Q: The target is a DUF5659 domain-containing protein from Bacillota: MQPFYIKSQRLAGFLMMRGFVLHSMKMDINSRRNIFLFTKSDELLEAIETYKQIKQTKEDATNGKSREIRTQN

The starting antibody Fv, numbered sequentially along each chain, is: VH: EVQLVESGGGLVQPGGSLRLSCAASGFTFSKASMHWVRQAPGKGLEWVGLIITNTGNTIYDPKFQDRATISADNSKNTAYLQMNSLRAEDTAVYYCARVKLITLSYWGQGTLVTVSS VL: DIQMTQSPSSLSASVGDRVTITCRASRDIYNDLNWYQQKPGKAPKVLIYYANHLQEGVPSRFSGSGSGTDYTLTISSLQPEDFATYYCLQNDRSPWTFGQGTKVEIK

Backbone model:
């Protein structure tokens, strides 16, 4: 198994909802934050890309950037 | 084989405009995250913005948002960067790059834009 | 915006040396930290993604570590082809931001 460690709880939750298996969760001694273990795969990395696109769209909407489709210059 | 080829650079006067092209091949362009990154001579890398080609959604660094427009033509597998109101500090090599495996894994060779009078 | 502070700005090293380069983010970026190598006249090339994952085809002497706000690129035994400028990039949130770069020169 090739491990892939996720440091974001929200991302880990998104991946579990998409059907990826969370193998373990532990606290990193140095940062004191949870680490989430998944199996590395192309499908996992593509799902992470999808998450980041969704997250960016939501952050823009929250910050008043919901008119993101910019007109021409 | 993934290829990205920028074009449209050259000499431009201050206050002028230009449109850069990024011709892409070797992947499904219509399902891509395409980015523009620039680098002034002797300086570091600077992210300009992105387009999600399947939706047309764009995100910009705020410093460019009022004078840069990123677009894509999926029928031509080409992304574009339009820059207006150019200044000397916009002199840079402009790269297009594609996200694969959650980072900018594929880059073009860049096109030089020189802004001088 | 997330500021990325990269250090050192430059360093001189000999072939065989262990080299470390650090990036500090102005806030937690949850391992969304990538490392790039750039040689003069060339486009950047990705080395490490998501803090510590080696890109396919990149030599194993390159490794990444860190979490939270502090991240490190390590070259365990510097080779002649490793003299270049190295950049970190955070892509946790827009705008995506690079560190200012670290130039690694031959001693």
């Amino acid at each position: 198994m090739q491990p892939f460690y996720i440091k974001s709880q929200r991302l880990a939750g998104f991946l579990m909802m998409r059907g990826f298996v969370l193998h373990s969760m532990k606290m990193d001694i140095n940062s004191r934050r949870n680490i989430f273990l998944f199996t590395k795969s192309d499908e996992l990395l593509e799902a992470i890309e999808t998450y980041k696109q969704i997250k960016q769209t939501k952050e823009d909407a929250t910050n008043g950037k919901s008119r993101e489709i910019r007109t021409q210059n | 084989e993934v290829q990205l080829v920028e074009s449209g650079g050259g000499l431009v006067q201050p206050g002028g405009s230009l449109r850069l092209s990024c011709a892409a091949s070797g992947f499904t362009f219509s399902k891509a995250s395409m980015h523009w990154v620039r680098q002034a001579p002797g300086k570091g890398l600077e992210w300009v913005g992105l387009i999600i080609t399947n939706t047309g959604n764009t995100i910009y660094d705020p410093k460019f948002q009022d004078r840069a427009t990123i677009s894509a033509d999926n029928s031509k597998n080409t992304a574009y960067l339009q820059m207006n109101s150019l200044r000397a500090e916009d002199t840079a090599v402009y790269y297009c790059a594609r996200v694969k495996l959650i980072t900018l894994s594929y880059w073009g060779q860049g096109t030089l834009v020189t802004v001088s009078s | 915006d997330i500021q990325m502070t990269q250090s050192p700005s430059s360093l001189s090293a000999s072939v065989g040396d262990r080299v470390t380069i650090t990036c500090r983010a102005s806030r937690d970026i949850y391992n969304d930290l990538n490392w790039y190598q750039q040689k003069p006249g060339k486009a950047p090339k990705v080395l490490i993604y998501y803090a510590n994952h080696l890109q396919e085809g990149v030599p194993s002497r390159f490794s990444g570590s860190g979490s939270g706000t502090d991240y490190t690129l390590t070259i365990s035994s510097l080779q002649p082809e490793d003299f270049a400028t190295y950049y970190c990039l955070q892509n946790d949130r827009s705008p995506w931001t690079f560190g200012q770069g670290t130039k690694v020169e031959i001693k």

A: All structures and outcomes here are computed predictions, untested by experiment.

Q: What does light-chain Y30L do?

A: It is predicted to be neutral. In CDR-L1, tyrosine only grazes target Lys7, while leucine rests against neighbouring Ser8. Heavy-chain Lys100 also gains a salt bridge to target Glu46, but the starting design remains the current lead.

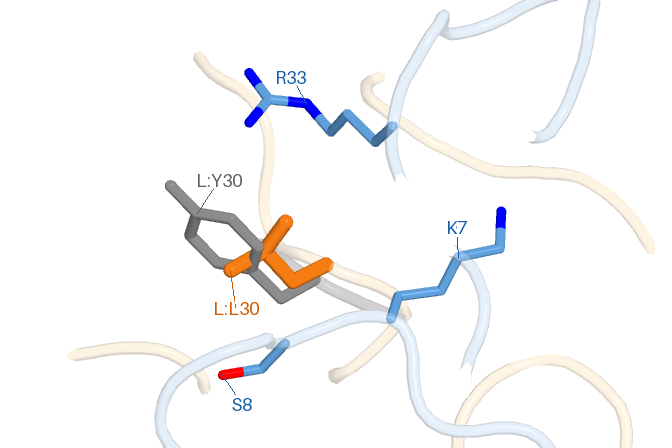
Light-chain Y30L beside target Lys7, Ser8 and Arg33, with the old side chain gray, the new one orange and target residues blue. Here and below, any dashes link polar atoms that lie close in one sampled model; the discussion ignores those that don't recur across predictions.

Q: And heavy-chain I102Y, in CDR-H3?

A: Predicted binding is reduced. Isoleucine lies against Ile48 and Glu49 on a target helix, with a backbone hydrogen bond to Glu49. With tyrosine, the antibody cannot be placed reliably, perhaps because the ring is too bulky.

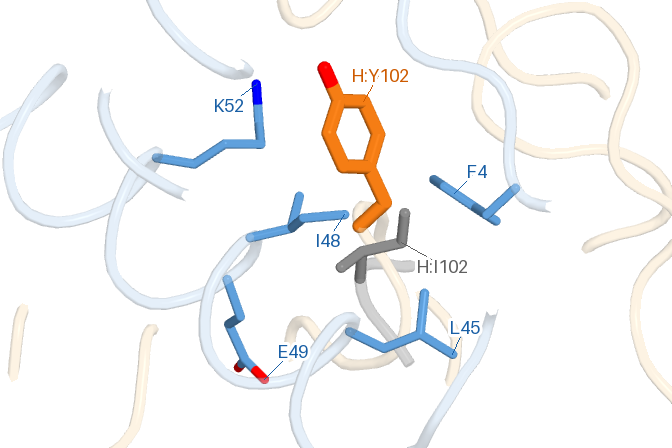
Heavy-chain I102Y with target Leu45, Ile48 and Glu49.

Q: What about light-chain Y50W?

A: Predicted binding is essentially unchanged, so tyrosine stays. Both rings cover target Phe4 and Ile6 from CDR-L2. Tryptophan also reaches target Leu11 and trades a hydrogen bond to the Lys7 backbone for one to the Tyr5 backbone. This hydrophobic patch seems to accept either aromatic.

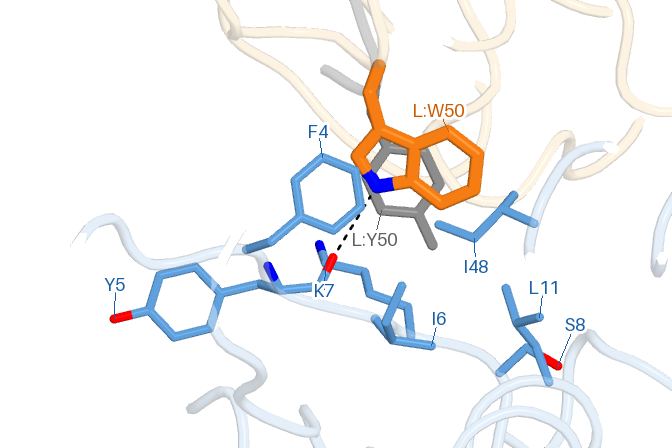
Light-chain Y50W with target Phe4, Tyr5, Ile6, Lys7 and Leu11.

Q: How does light-chain S94T fare?

A: The predicted effect is positive, and this variant becomes the current lead. In CDR-L3, serine hydrogen-bonds to target Gln56, whereas threonine bonds to target Glu59 through both side chain and backbone. Its extra methyl may orient the hydroxyl toward that carboxylate.

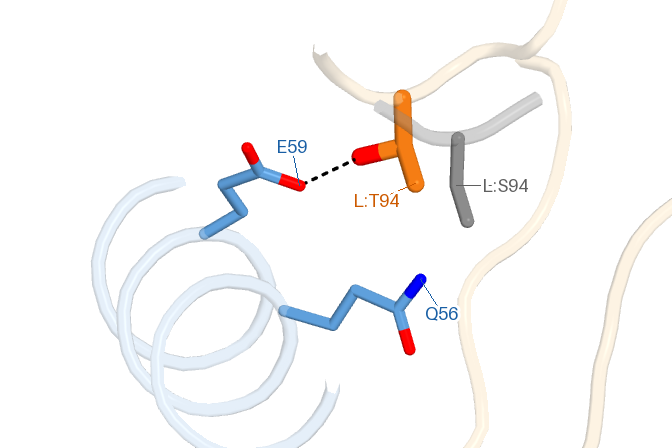
Light-chain S94T with target Gln56 and Glu59.

Q: What happens with heavy-chain I102F?

A: The model makes binding much less likely, and isoleucine stays. No dependable pose replaces its fit against target Ile48 and Glu49. Phenylalanine lacks tyrosine's hydroxyl, so the ring itself is the likely problem.

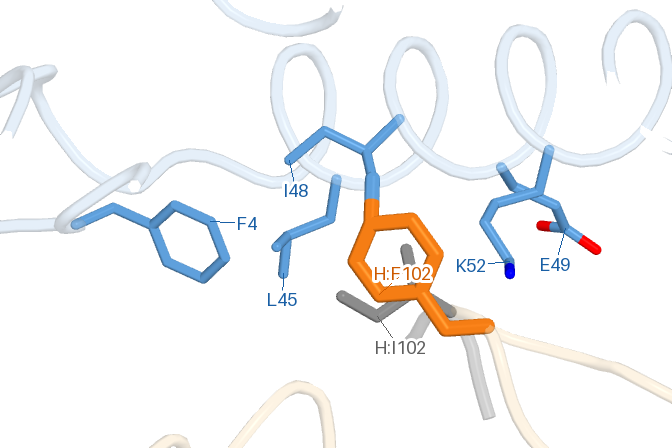
Heavy-chain I102F with target Leu45, Ile48 and Glu49.

Q: And heavy-chain I51V with light-chain Y50T?

A: The pair is predicted to be strongly deleterious and is dropped. The complex becomes uncertain. Heavy-chain Ile51 has no consistent target contact, while threonine removes the ring covering target Phe4 and Ile6. That loss is a plausible cause, though neither substitution is tested alone.

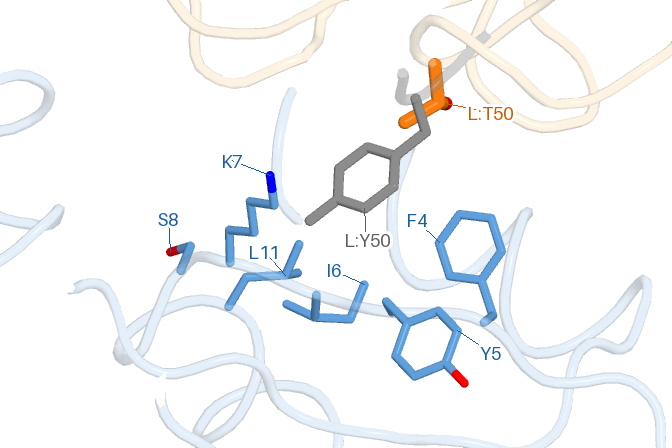
Light-chain Y50T with target Phe4, Ile6 and Lys7.

Q: What about heavy-chain K100L with light-chain N91V?

A: Predicted binding is reduced, so neither is kept. Heavy-chain Lys100 sits loosely by target Glu46 and Glu49, and light-chain Asn91 makes a backbone hydrogen bond to target Lys52. The variant has no reliable pose. Either hydrophobic replacement could suit these charged surroundings poorly.

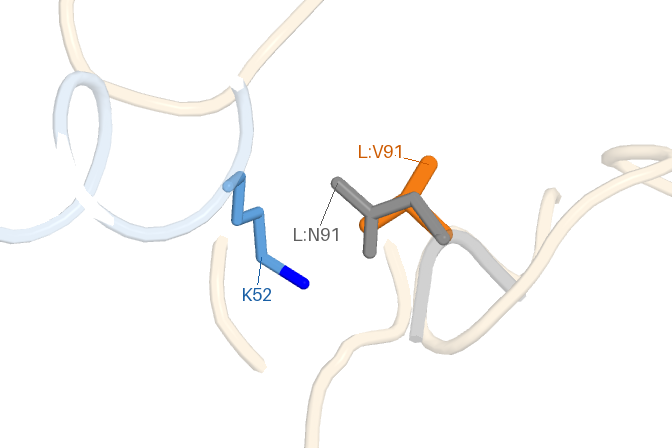
Light-chain N91V with target Lys52.

Q: How does heavy-chain I59L compare?

A: Its predicted effect is negative, and it is set aside. Like isoleucine, leucine in CDR-H2 contacts target Gln56 and Asp60, but the pose shifts and light-chain Thr94 settles against Gln56. Side-chain branching may matter for seating the antibody on this helix.

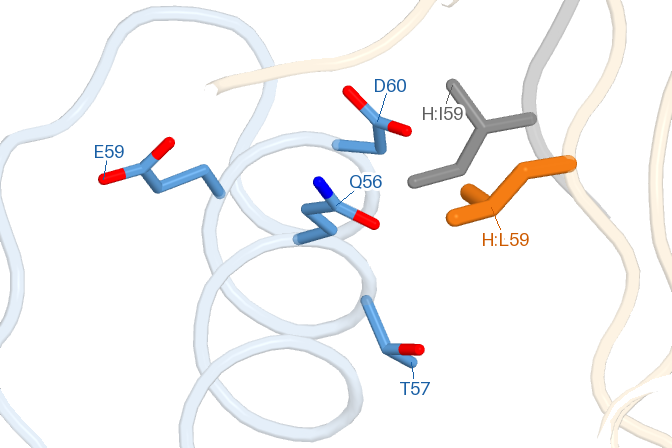
Heavy-chain I59L with target Gln56, Glu59 and Asp60.

Q: And heavy-chain T53V, also in CDR-H2?

A: Predicted binding is improved, making this the current lead. Neither residue touches the target consistently, so local contacts do not explain the gain. Hydrogen bonds appear from heavy-chain Asn57 to target Asp60 and from light-chain Tyr30 to target Arg33, suggesting an indirect effect.

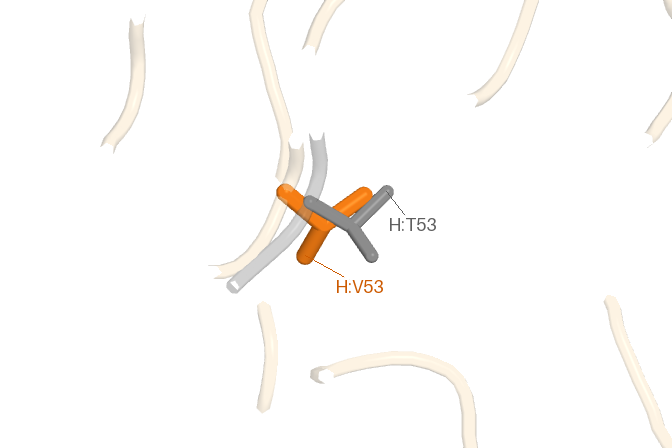
Heavy-chain T53V, with no target residue close enough to be drawn.

Q: What do heavy-chain I102V and light-chain N31P do together?

A: By the model, this variant is far less likely to bind, and it is discarded. Its pose is unresolved. Valine shortens the side chain that meets target Ile48 and Glu49, while proline may distort CDR-L1 where asparagine touches target Lys7. Either could be responsible.

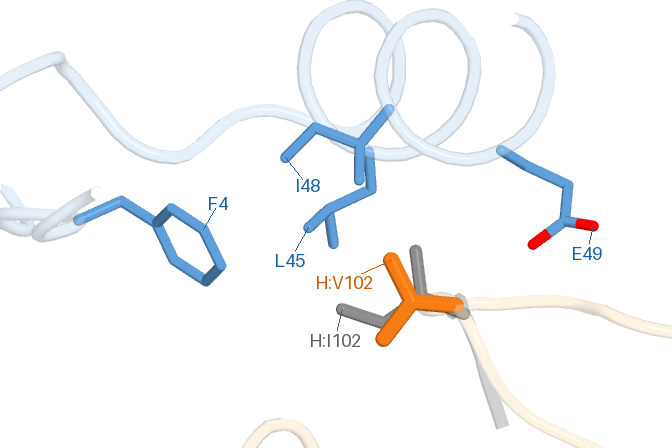
Heavy-chain I102V with target Leu45, Ile48 and Glu49.

Q: And heavy-chain L101R with light-chain N91D?

A: The combination is predicted to be beneficial and becomes the current lead. Arginine keeps leucine's contact with target Leu45, adding a salt bridge to Asp42 and a backbone hydrogen bond to Glu49, despite the nearby positive charge of Lys40. Aspartate retains the backbone bond to target Lys52 and adds a salt bridge to it. Heavy-chain Ile102 also gains contact with target Leu45 and a backbone bond to Glu49. Charge pairing probably helps, but the credit cannot be divided.

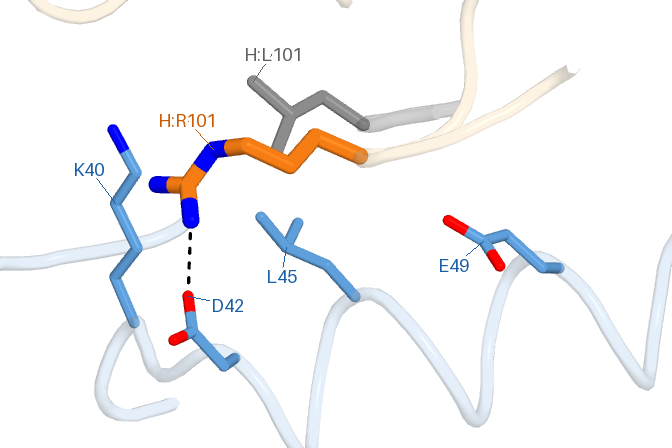
Heavy-chain L101R with target Lys40, Asp42, Leu45 and Glu49.

Q: What does heavy-chain S33N do in CDR-H1?

A: It is predicted to be neutral, so serine stays. Serine only brushes target Gln53 and Gln56, whereas asparagine hydrogen-bonds to Gln56. Heavy-chain Lys100 loses its salt bridge to target Glu46, possibly cancelling the gain.

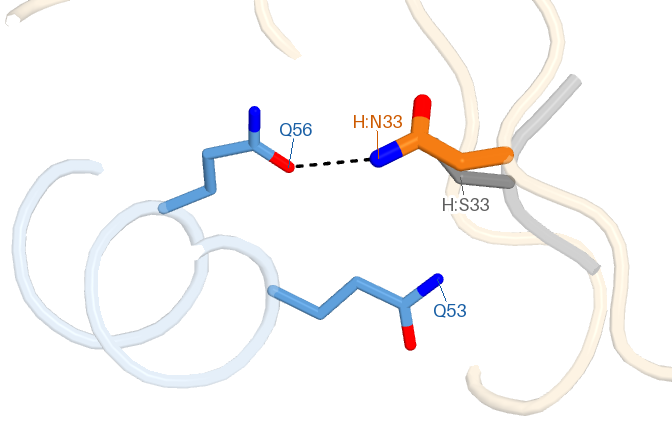
Heavy-chain S33N with target Gln53 and Gln56.

Q: How about heavy-chain L50F with light-chain N31S?

A: Predicted binding is about the same, and neither is adopted. Phenylalanine makes less contact with target Gln56 than leucine does, while serine adds a hydrogen bond to target Lys7. CDR-L3 gains contacts with Gln56, but heavy-chain Asn57 and Lys100 lose their links to target Asp60 and Glu46, and light-chain Tyr49 leaves target Leu45. These changes may balance out.

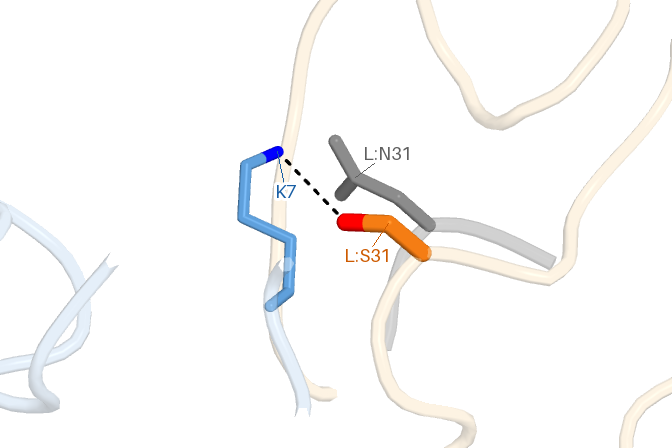
Light-chain N31S with target Lys7.

Q: And heavy-chain I59Y?

A: Predicted binding is sharply reduced, and isoleucine is retained. Tyrosine keeps the contact with target Gln56 but loses Asp60, as does heavy-chain Asn57. Light-chain Thr94 switches from target Glu59 to Gln56. As with leucine, a different shape here seems to unsettle the fit along the helix.

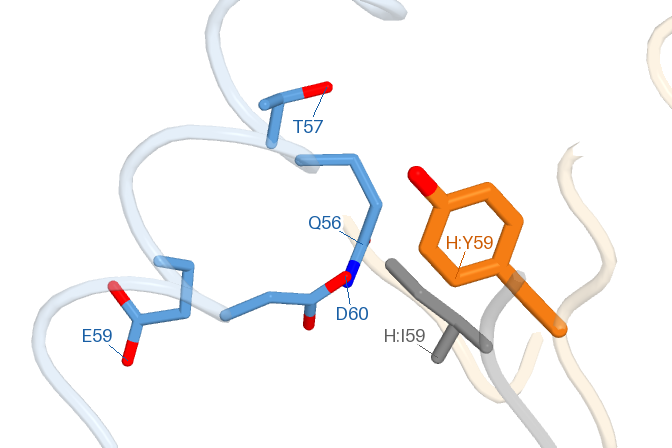
Heavy-chain I59Y with target Gln56, Glu59 and Asp60.

Q: What happens with light-chain Y30L and N31D together?

A: The model makes binding more likely, and this becomes the current lead. Leucine nestles against target Lys7, Ser8 and Arg33, where tyrosine makes only glancing contact. Aspartate still touches Lys7 and adds a salt bridge, although light-chain Tyr50 loses its bond to that residue's backbone. Y30L alone is neutral in the starting design, which hints at a role for the new charge, but N31D is never isolated.

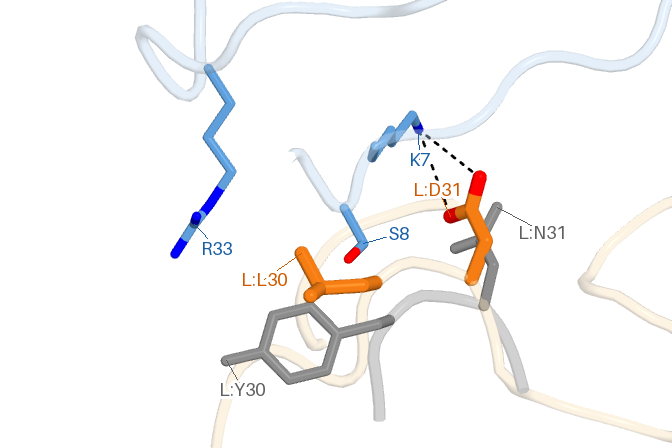
Light-chain Y30L and N31D with target Lys7, Ser8 and Arg33.

Q: And heavy-chain S33H?

A: It is predicted to be deleterious and is not kept. Histidine presses against target Gln53 and hydrogen-bonds to it, where serine hardly reaches. However, the pose shifts: CDR-L3 gains contacts with target Gln56, while light-chain Leu30 leaves target Arg33 and light-chain His53 loses its bond to target Lys40. The ring may need more room than asparagine does.

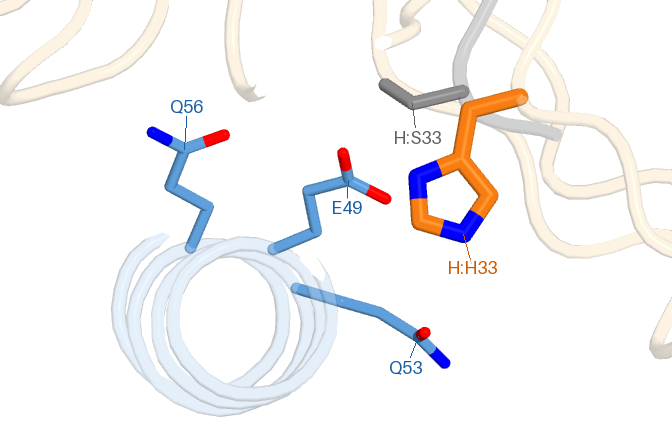
Heavy-chain S33H with target Glu49, Gln53 and Gln56.

Q: Which design is best overall?

A: The one combining heavy-chain T53V and L101R with light-chain Y30L, N31D, N91D and S94T. Its predicted binding is greatly improved over the start, and its interface is modelled with confidence.

Its sequence is: VH: EVQLVESGGGLVQPGGSLRLSCAASGFTFSKASMHWVRQAPGKGLEWVGLIIVNTGNTIYDPKFQDRATISADNSKNTAYLQMNSLRAEDTAVYYCARVKRITLSYWGQGTLVTVSS VL: DIQMTQSPSSLSASVGDRVTITCRASRDILDDLNWYQQKPGKAPKVLIYYANHLQEGVPSRFSGSGSGTDYTLTISSLQPEDFATYYCLQDDRTPWTFGQGTKVEIK

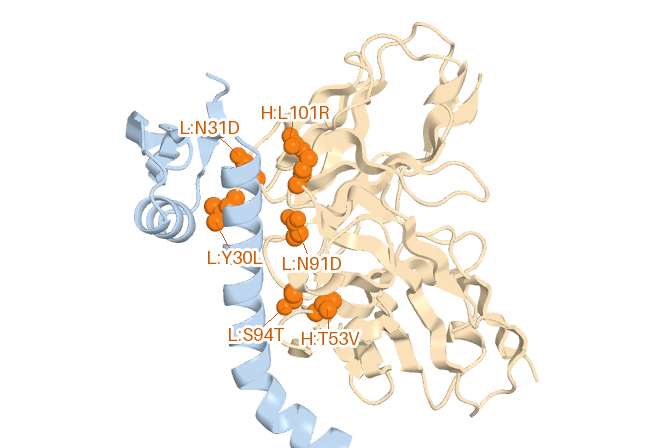
The whole final complex, with the target pale blue, the binder pale orange and side chains that differ from the start as orange spheres.

Q: What does this target want from a binder?

A: The predictions favor hydrophobic contacts bordered by matched charges. Heavy-chain Ile102 fits target Leu45, Ile48 and Glu49, and an aromatic at light-chain 50 covers target Phe4. Light-chain aspartates at 28, 31, 32 and 91 meet target Arg33, Lys7 and Lys52, while heavy-chain Lys100 and Arg101 pair with target Glu46 and Asp42. Farther along the helix, heavy-chain Ile59 and Asn57 and light-chain Thr94 hold target Glu59 and Asp60. Valine at heavy-chain 53 appears to help indirectly.

The predictions disfavor aromatics at heavy-chain 102, leucine or tyrosine at heavy-chain 59, and histidine at heavy-chain 33. Paired substitutions also suggest, less firmly, avoiding a small residue at light-chain 50, proline at light-chain 31 and hydrophobic residues facing the target's charges. An added hydrogen bond is not enough when contacts elsewhere are lost.